Point mutations in a minibinder against a bacterial MIP18 family-like domain-containing protein

A phenylalanine on a helix, accompanied by a tyrosine from a strand and a proline from a loop, marks a nonpolar patch in a site otherwise rich in acidic side chains. The site belongs to the target, a bacterial MIP18 family-like domain-containing protein, and the binder is a helical design of 72 residues. All structures and binding changes described here are computed, and none has been confirmed by measurement.

Target sequence: MKEDYSSLEDRIVSVLKRIYDPEIPVDIYELGLIYDIQVFHEKEVKIVMTLTTSNCPVADSLPIKVKEKVQSIEGIKKVDVILTFDPPWSREFMSEEARLELGML

Starting binder: NRELAILAAHMKLIRRQIRRRFDRFMEIIRKNGGGFPSPDEQGELIYLLEKMIKLARAYIKVYRRYLRALRQ

This is the structural model for those sequences.
Amino acid sequence: MKEDYSSLEDRIVSVLKRIYDPEIPVDIYELGLIYDIQVFHEKEVKIVMTLTTSNCPVADSLPIKVKEKVQSIEGIKKVDVILTFDPPWSREFMSEEARLELGML
Amino acid sequence: NRELAILAAHMKLIRRQIRRRFDRFMEIIRKNGGGFPSPDEQGELIYLLEKMIKLARAYIKVYRRYLRALRQ
Repeated sequence: MKEDYSSLEDRIVSVLKRIYDPEIPVDIYELGLIYDIQVFHEKEVKIVMTLTTSNCPVADSLPIKVKEKVQSIEGIKKVDVILTFDPPWSREFMSEEARLELGML
Repeated sequence: NRELAILAAHMKLIRRQIRRRFDRFMEIIRKNGGGFPSPDEQGELIYLLEKMIKLARAYIKVYRRYLRALRQ
């Protein structure tokens, strides 16, 4: 039975909200590190993401963790994670909720 | 202004996301040439539209921050 695209994306977001940045105490989704979530009809997923700095020593481990956690979702056939720094991340990319929690508003 | 440039970059990212969904939406429409899309395509069309609505709302939030920064 095929799951609809929207419910699959919601499950992906739920997983991403459980992954935390090693430096900032905010999950990577609320932090604004996820630039795009693309769901294709064959249950293939592409996640476009960035890091808080291009010179991050965890540059390999965080995208790998994202791929592994999202791949574990039932019904997903393939996950590609694309790391980009265009545009570079900024604290202004955080969700309104994250900015409020960190006292930026 | 650095803040304006950062907010503009965020808006550009959101526009890129919207354009991607719009292009896929039109690809499905053209492929069917006025014919009725398959059940999977129907589900995808609804998903694309719902996503574009969410992205437009996100864009509006950043745009309001941009306007506030511009008036300072």

In the starting model, binder helix 1 lays Ile6 and His10 against target Phe93, and Leu13 against target Tyr35 and Pro87, while its Arg16 and Arg21 pair with target Asp86 and Asp36. Helix 2 meets target Tyr5 and Glu9 through Glu44, Tyr47 and Lys51. Each candidate is made from the running best and compared with it.

Leu13→Ile in helix 1 of the binder is predicted to strengthen binding. Isoleucine keeps the contacts with target Tyr35 and Pro87 and also reaches Phe93, so its branched shape appears to fit the patch better. Binder Ala9 takes over from Ile6 against Phe93, and binder Arg2 and Lys12 gain salt bridges to target Glu92 and Asp86, although binder Tyr47 loses some packing. The mutation is carried forward.

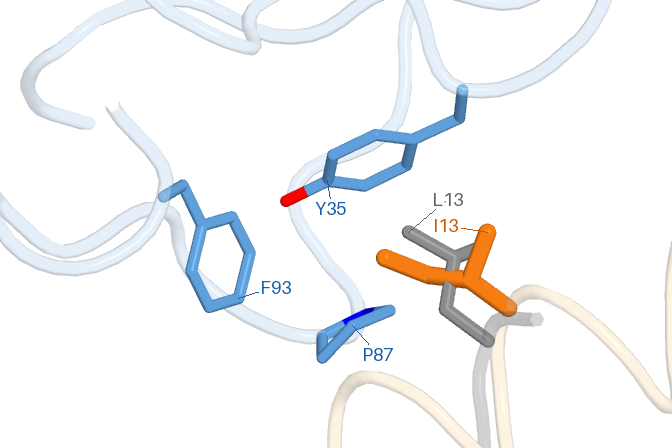
Leu13→Ile beside target Tyr35, Pro87 and Phe93, with the old side chain in gray, the new one in orange and target residues in blue. Here and below, any dashes link polar atoms that lie close in one sampled model; the description keeps to bonds found in a majority of the models.

For Ile13→Glu, predicted binding is far lower. Isoleucine rests on target Tyr35, Pro87 and Phe93, whereas the glutamate variant cannot be placed reliably on the target. The likely reason is the cost of burying a carboxylate against nonpolar rings.

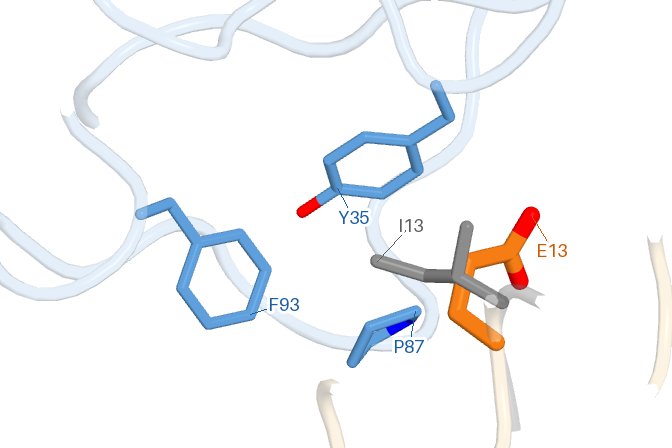
Ile13→Glu with target Tyr35, Pro87 and Phe93.

The computed outcome of Glu44→Trp/Glu50→Tyr, both in helix 2, is a large loss of binding. In the running best, Glu44 lies against target Tyr5, Phe40 and His41 and hydrogen-bonds to both the backbone and the side chain of His41. Tryptophan keeps the packing and adds target Val39 but makes neither bond. Tyr50 gives up the contact with target Lys2, and binder Asp40 leaves His41. The missing hydrogen bonds may matter, but the two mutations are not separated here.

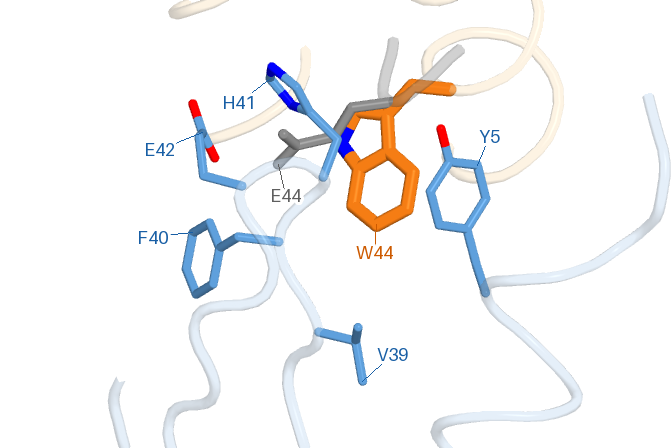
Glu44→Trp among target Tyr5, Val39, Phe40, His41 and Glu42.

Predicted affinity after Glu41→Asp, in helix 2, stands below that of the running best. The glutamate only grazes target His41, and the shorter aspartate has no lasting contact. Binder Arg24 and Glu44 both lose hydrogen bonds to the His41 side chain, and Glu44 also leaves target Phe40. These indirect losses seem to outweigh a new salt bridge between binder Glu50 and target Lys2.

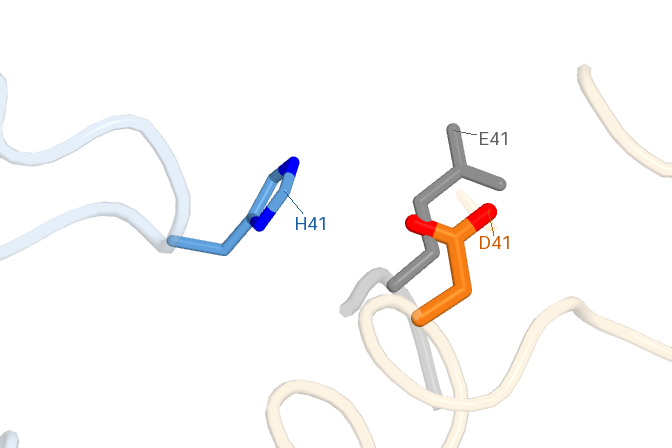
Glu41→Asp near target His41.

Glu44→Lys in the binder is predicted to weaken binding severely. Reversing the charge might seem attractive, since Glu44 sits close to target Glu42, yet the variant has no dependable bound arrangement. There are thus no new contacts to inspect, although lysine could not accept the hydrogen bonds that glutamate receives from target His41.

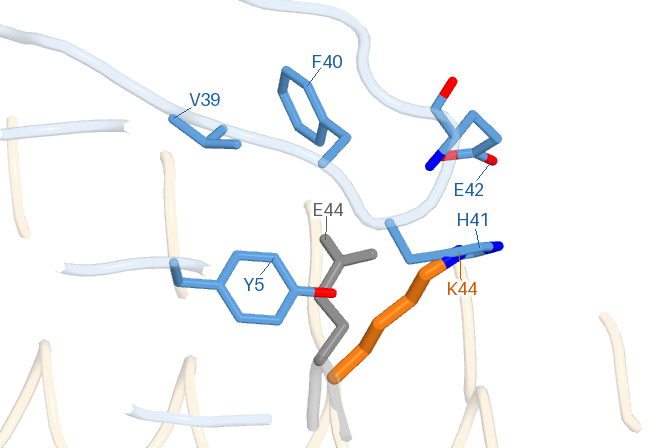
Glu44→Lys, laid onto the earlier design's pose, with target Tyr5, Val39, Phe40, His41 and Glu42.

For Lys51→Arg, in helix 2, modelled binding is about steady. Either side chain forms a salt bridge with target Glu9, which suggests that the charge matters more than the group carrying it. The running best retains lysine.

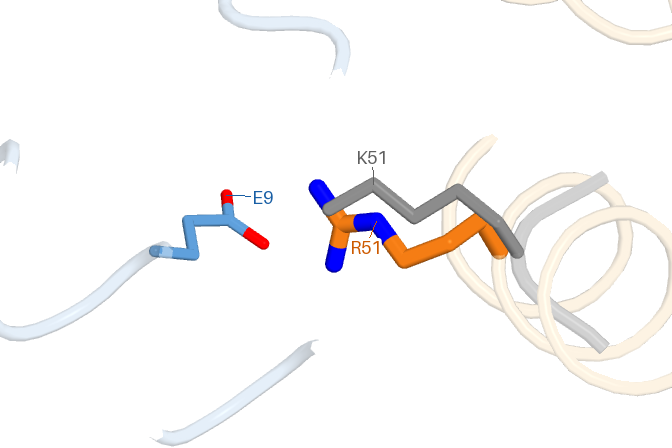
Lys51→Arg opposite target Glu9.

The predicted outcome of His10→Lys/Gln17→Lys, both in helix 1, is a gain in binding. Lys10 lies on target Phe93 as histidine does, and Lys17 stays against target Asp36 while giving up the hydrogen bond from glutamine to the backbone of target Tyr35. The contacts alone do not explain the gain. Added positive charge may complement the acidic site, but neither lysine can be credited individually. Both are carried forward with Ile13.

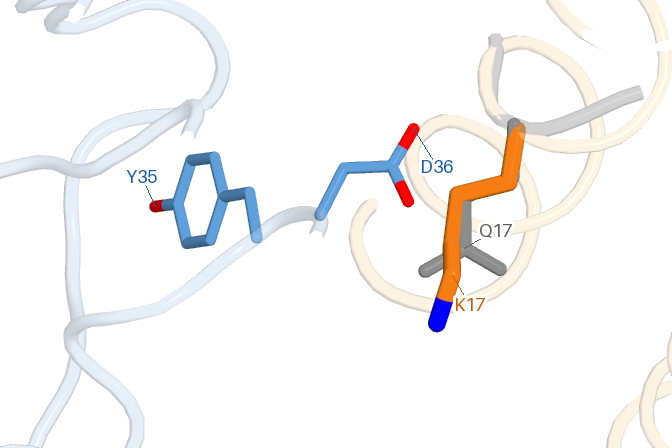
Gln17→Lys beside target Tyr35 and Asp36.

Expected affinity after Lys10→Asn/Lys17→Phe stands far below that of the running best. The lysines contact target Phe93 and Asp36, and with both replaced the binder finds no convincing position. Two positive charges are removed, a short polar group is offered to an aromatic ring, and a bulky nonpolar group is offered to a carboxylate. Any of these could contribute.

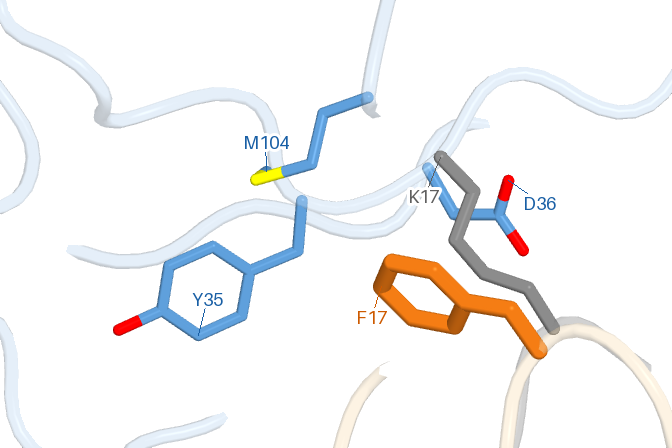
Lys17→Phe with target Tyr35, Asp36 and Met104.

Lys17→His in the binder is predicted to weaken binding greatly. Histidine still touches target Asp36, but it also meets Gly103 and hydrogen-bonds to the backbone of Leu102 and Gly103, near the target's C terminus. The binder shifts, bringing its Lys10 to target Glu101 and Leu102 and its Ile13 to Leu102. Meanwhile, binder Arg2 and Ile6 lose target Glu92, and binder Ala9 loses target Pro87. The new contacts apparently fail to compensate for unseating the start of helix 1.

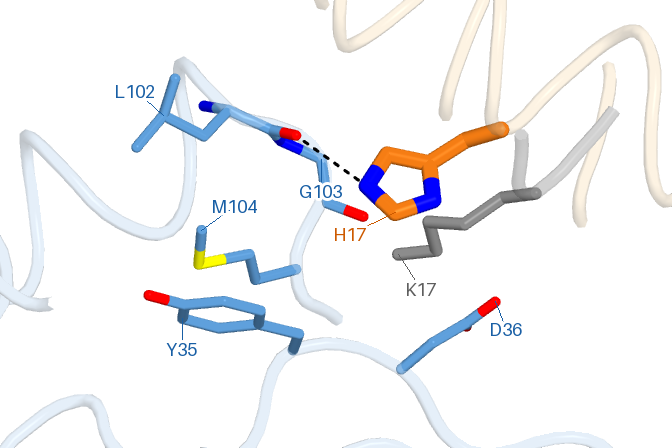
Lys17→His with target Tyr35, Asp36, Leu102, Gly103 and Met104.

For Glu44→Tyr, computed binding is essentially unchanged. Tyrosine preserves the packing against target Tyr5, Phe40 and His41, adds Val39, and trades the hydrogen bond to the His41 backbone for one to the Val39 backbone. It also removes the like charge near target Glu42. Binder Asp40 exchanges its His41 contact for a hydrogen bond to Tyr5, while binder Arg20 and Arg21 lose packing on target Asp36 and Gln38. Gains and losses seem to cancel, and Glu44 stays.

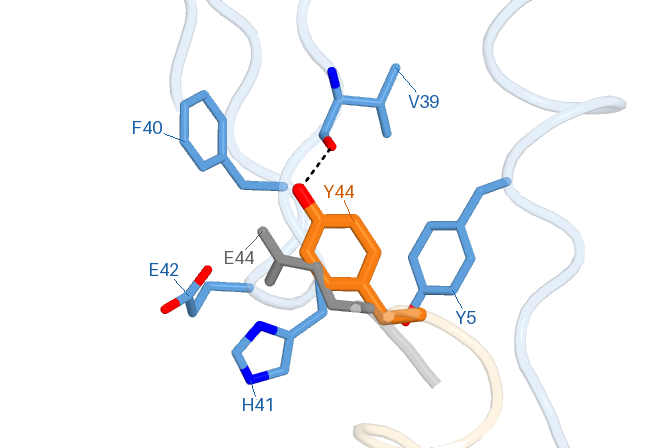
Glu44→Tyr among target Tyr5, Val39, Phe40, His41 and Glu42.

The modelled outcome of Arg24→Tyr/Glu50→Ala, one mutation in each helix, is a loss of binding. Tyr24 remains on target Phe40 and gains hydrogen bonds to target His41, but it cannot replace arginine's salt bridge with target Glu42. Ala50 abandons the salt bridge with target Lys2, and binder Glu44 slips off Phe40. The lost charge pairs are a plausible cause, although this candidate does not distinguish between them.

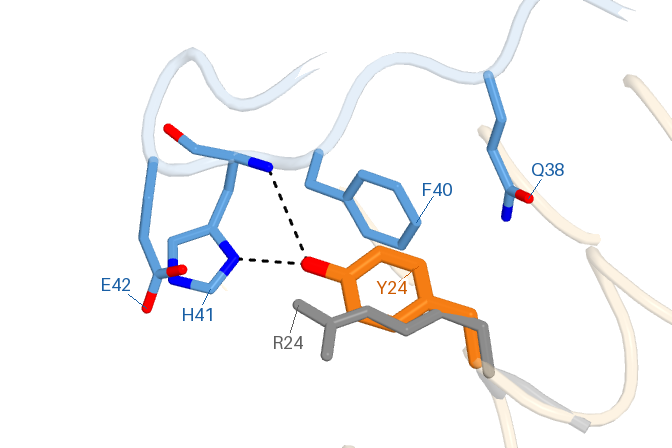
Arg24→Tyr beside target Gln38, Phe40, His41 and Glu42.

Predicted affinity after Lys17→His/Pro39→Tyr stands far below that of the running best. In helix 2, Tyr39 rests against target Met1, which proline merely brushes. His17 again reaches target Leu102 and Gly103, and the binder again shifts and loses contacts with target Glu92 and Pro87. Because Lys17→His alone behaves in much the same way, it probably accounts for the loss, and the tyrosine provides no rescue.

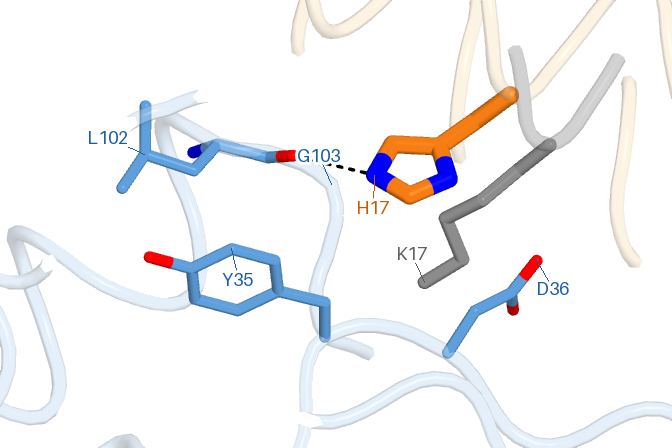
Lys17→His with target Tyr35, Asp36, Leu102 and Gly103.

Ile13→Val/Glu44→Phe in the binder is expected to weaken binding. Valine, one carbon smaller, retains target Tyr35 and Pro87 but falls short of Phe93. Phe44 covers the same target residues as tyrosine does at this position, but it lacks the hydroxyl needed for a hydrogen bond to the target backbone. Each mutation removes an interaction, and either or both may be responsible.

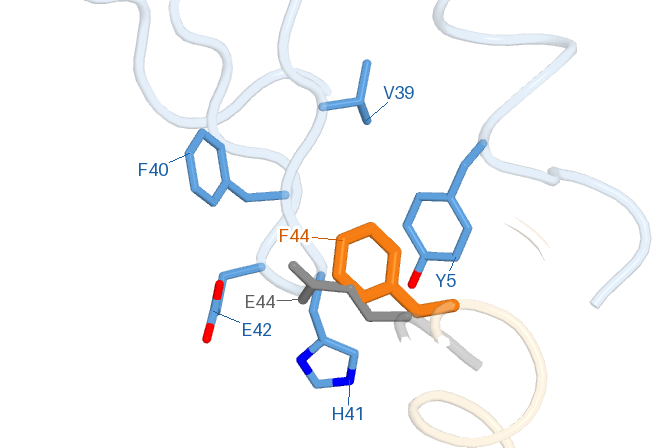
Glu44→Phe among target Tyr5, Val39, Phe40, His41 and Glu42.

For Glu50→Lys, predicted binding holds roughly steady. The packing and salt bridge with target Lys2 disappear, as does the contact of binder Arg21 with target Gln38, at little apparent cost. Position 50 therefore seems permissive, which points to Trp44 and Tyr24 as the likelier liabilities in the earlier double mutants. The mutation is not adopted.

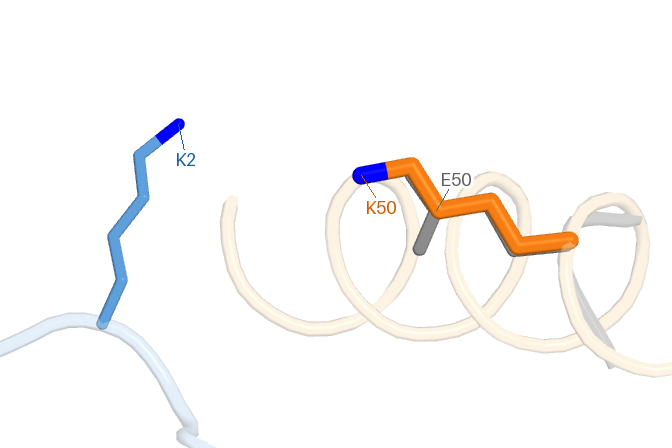
Glu50→Lys near target Lys2.

The computed outcome of Lys10→Arg/Ile13→His is a large loss of binding. Arg10 makes no persistent contact, and His13 touches target Tyr35 and Pro87 only, so both positions release target Phe93. Binder Ala9 also loses Pro87 and Phe93, and binder Lys12 loses its salt bridge to target Asp86. Poorer coverage of the nonpolar patch is the probable cause, with the share of each mutation unresolved.

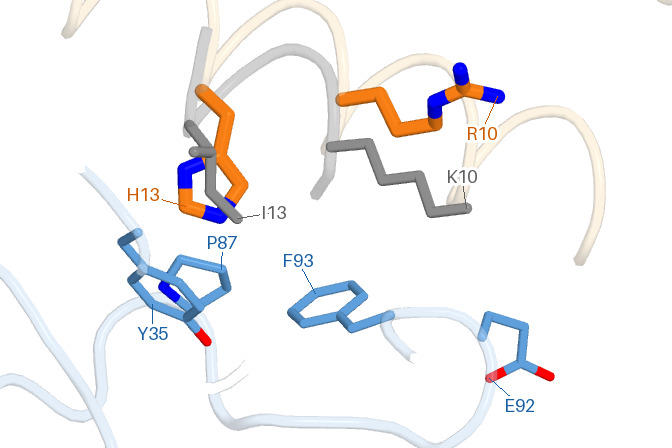
Lys10→Arg/Ile13→His with target Tyr35, Pro87, Glu92 and Phe93.

Modelled affinity after Glu44→Ile stands below that of the running best. Isoleucine touches target Tyr5 and His41 but misses Phe40 and cannot hydrogen-bond to the His41 backbone. Binder Arg24 swaps its salt bridge with target Glu42 for a bond to the backbone of target Val39, and binder Arg20 and Asp40 lose packing. Nonpolar contact alone appears insufficient at position 44.

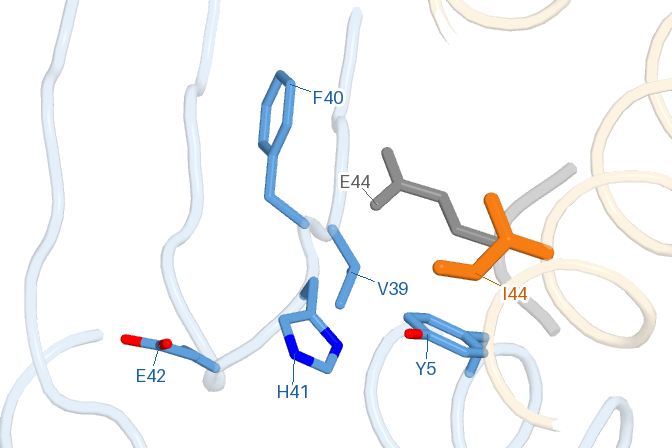
Glu44→Ile among target Tyr5, Val39, Phe40, His41 and Glu42.

The best design overall carries His10→Lys/Leu13→Ile/Gln17→Lys. It is predicted to bind far better than the starting design, and its interface is modelled with confidence.

Final binder: NRELAILAAKMKIIRRKIRRRFDRFMEIIRKNGGGFPSPDEQGELIYLLEKMIKLARAYIKVYRRYLRALRQ

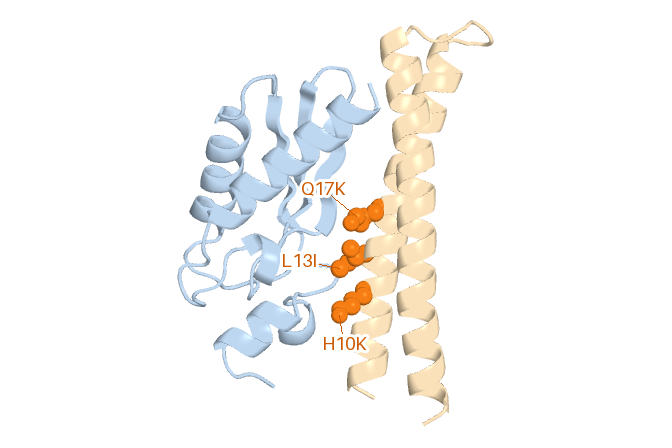
The whole final complex, with the target in pale blue, the binder in pale orange and the side chains that differ from the start as orange spheres.

The predictions favor a binder whose first helix covers target Tyr35, Pro87 and Phe93 with nonpolar surface. Isoleucine at position 13 is the only residue tried there that reaches all three, and binder Ala9 and Lys10 support it. Along the same helix, the favored design sets basic side chains against the target's acids: Arg2 with Glu92, Lys12 and Arg16 with Asp86, Lys17, Arg20 and Arg21 with Asp36, and Arg24 with Glu42.

On binder helix 2, the predictions favor a residue at position 44 that both packs against target Tyr5, Phe40 and His41 and hydrogen-bonds to the nearby backbone, as glutamate and tyrosine do. Position 51 accepts lysine or arginine opposite target Glu9, and position 50 tolerates charge reversal. The predictions disfavor glutamate at binder position 13, histidine at 17, aspartate at 41, and lysine or isoleucine at 44. On the less direct evidence of double mutants, they also disfavor uncovering target Phe93, removing the positive charges at binder positions 10, 17 and 24, and filling position 44 with an aromatic ring that makes no hydrogen bond.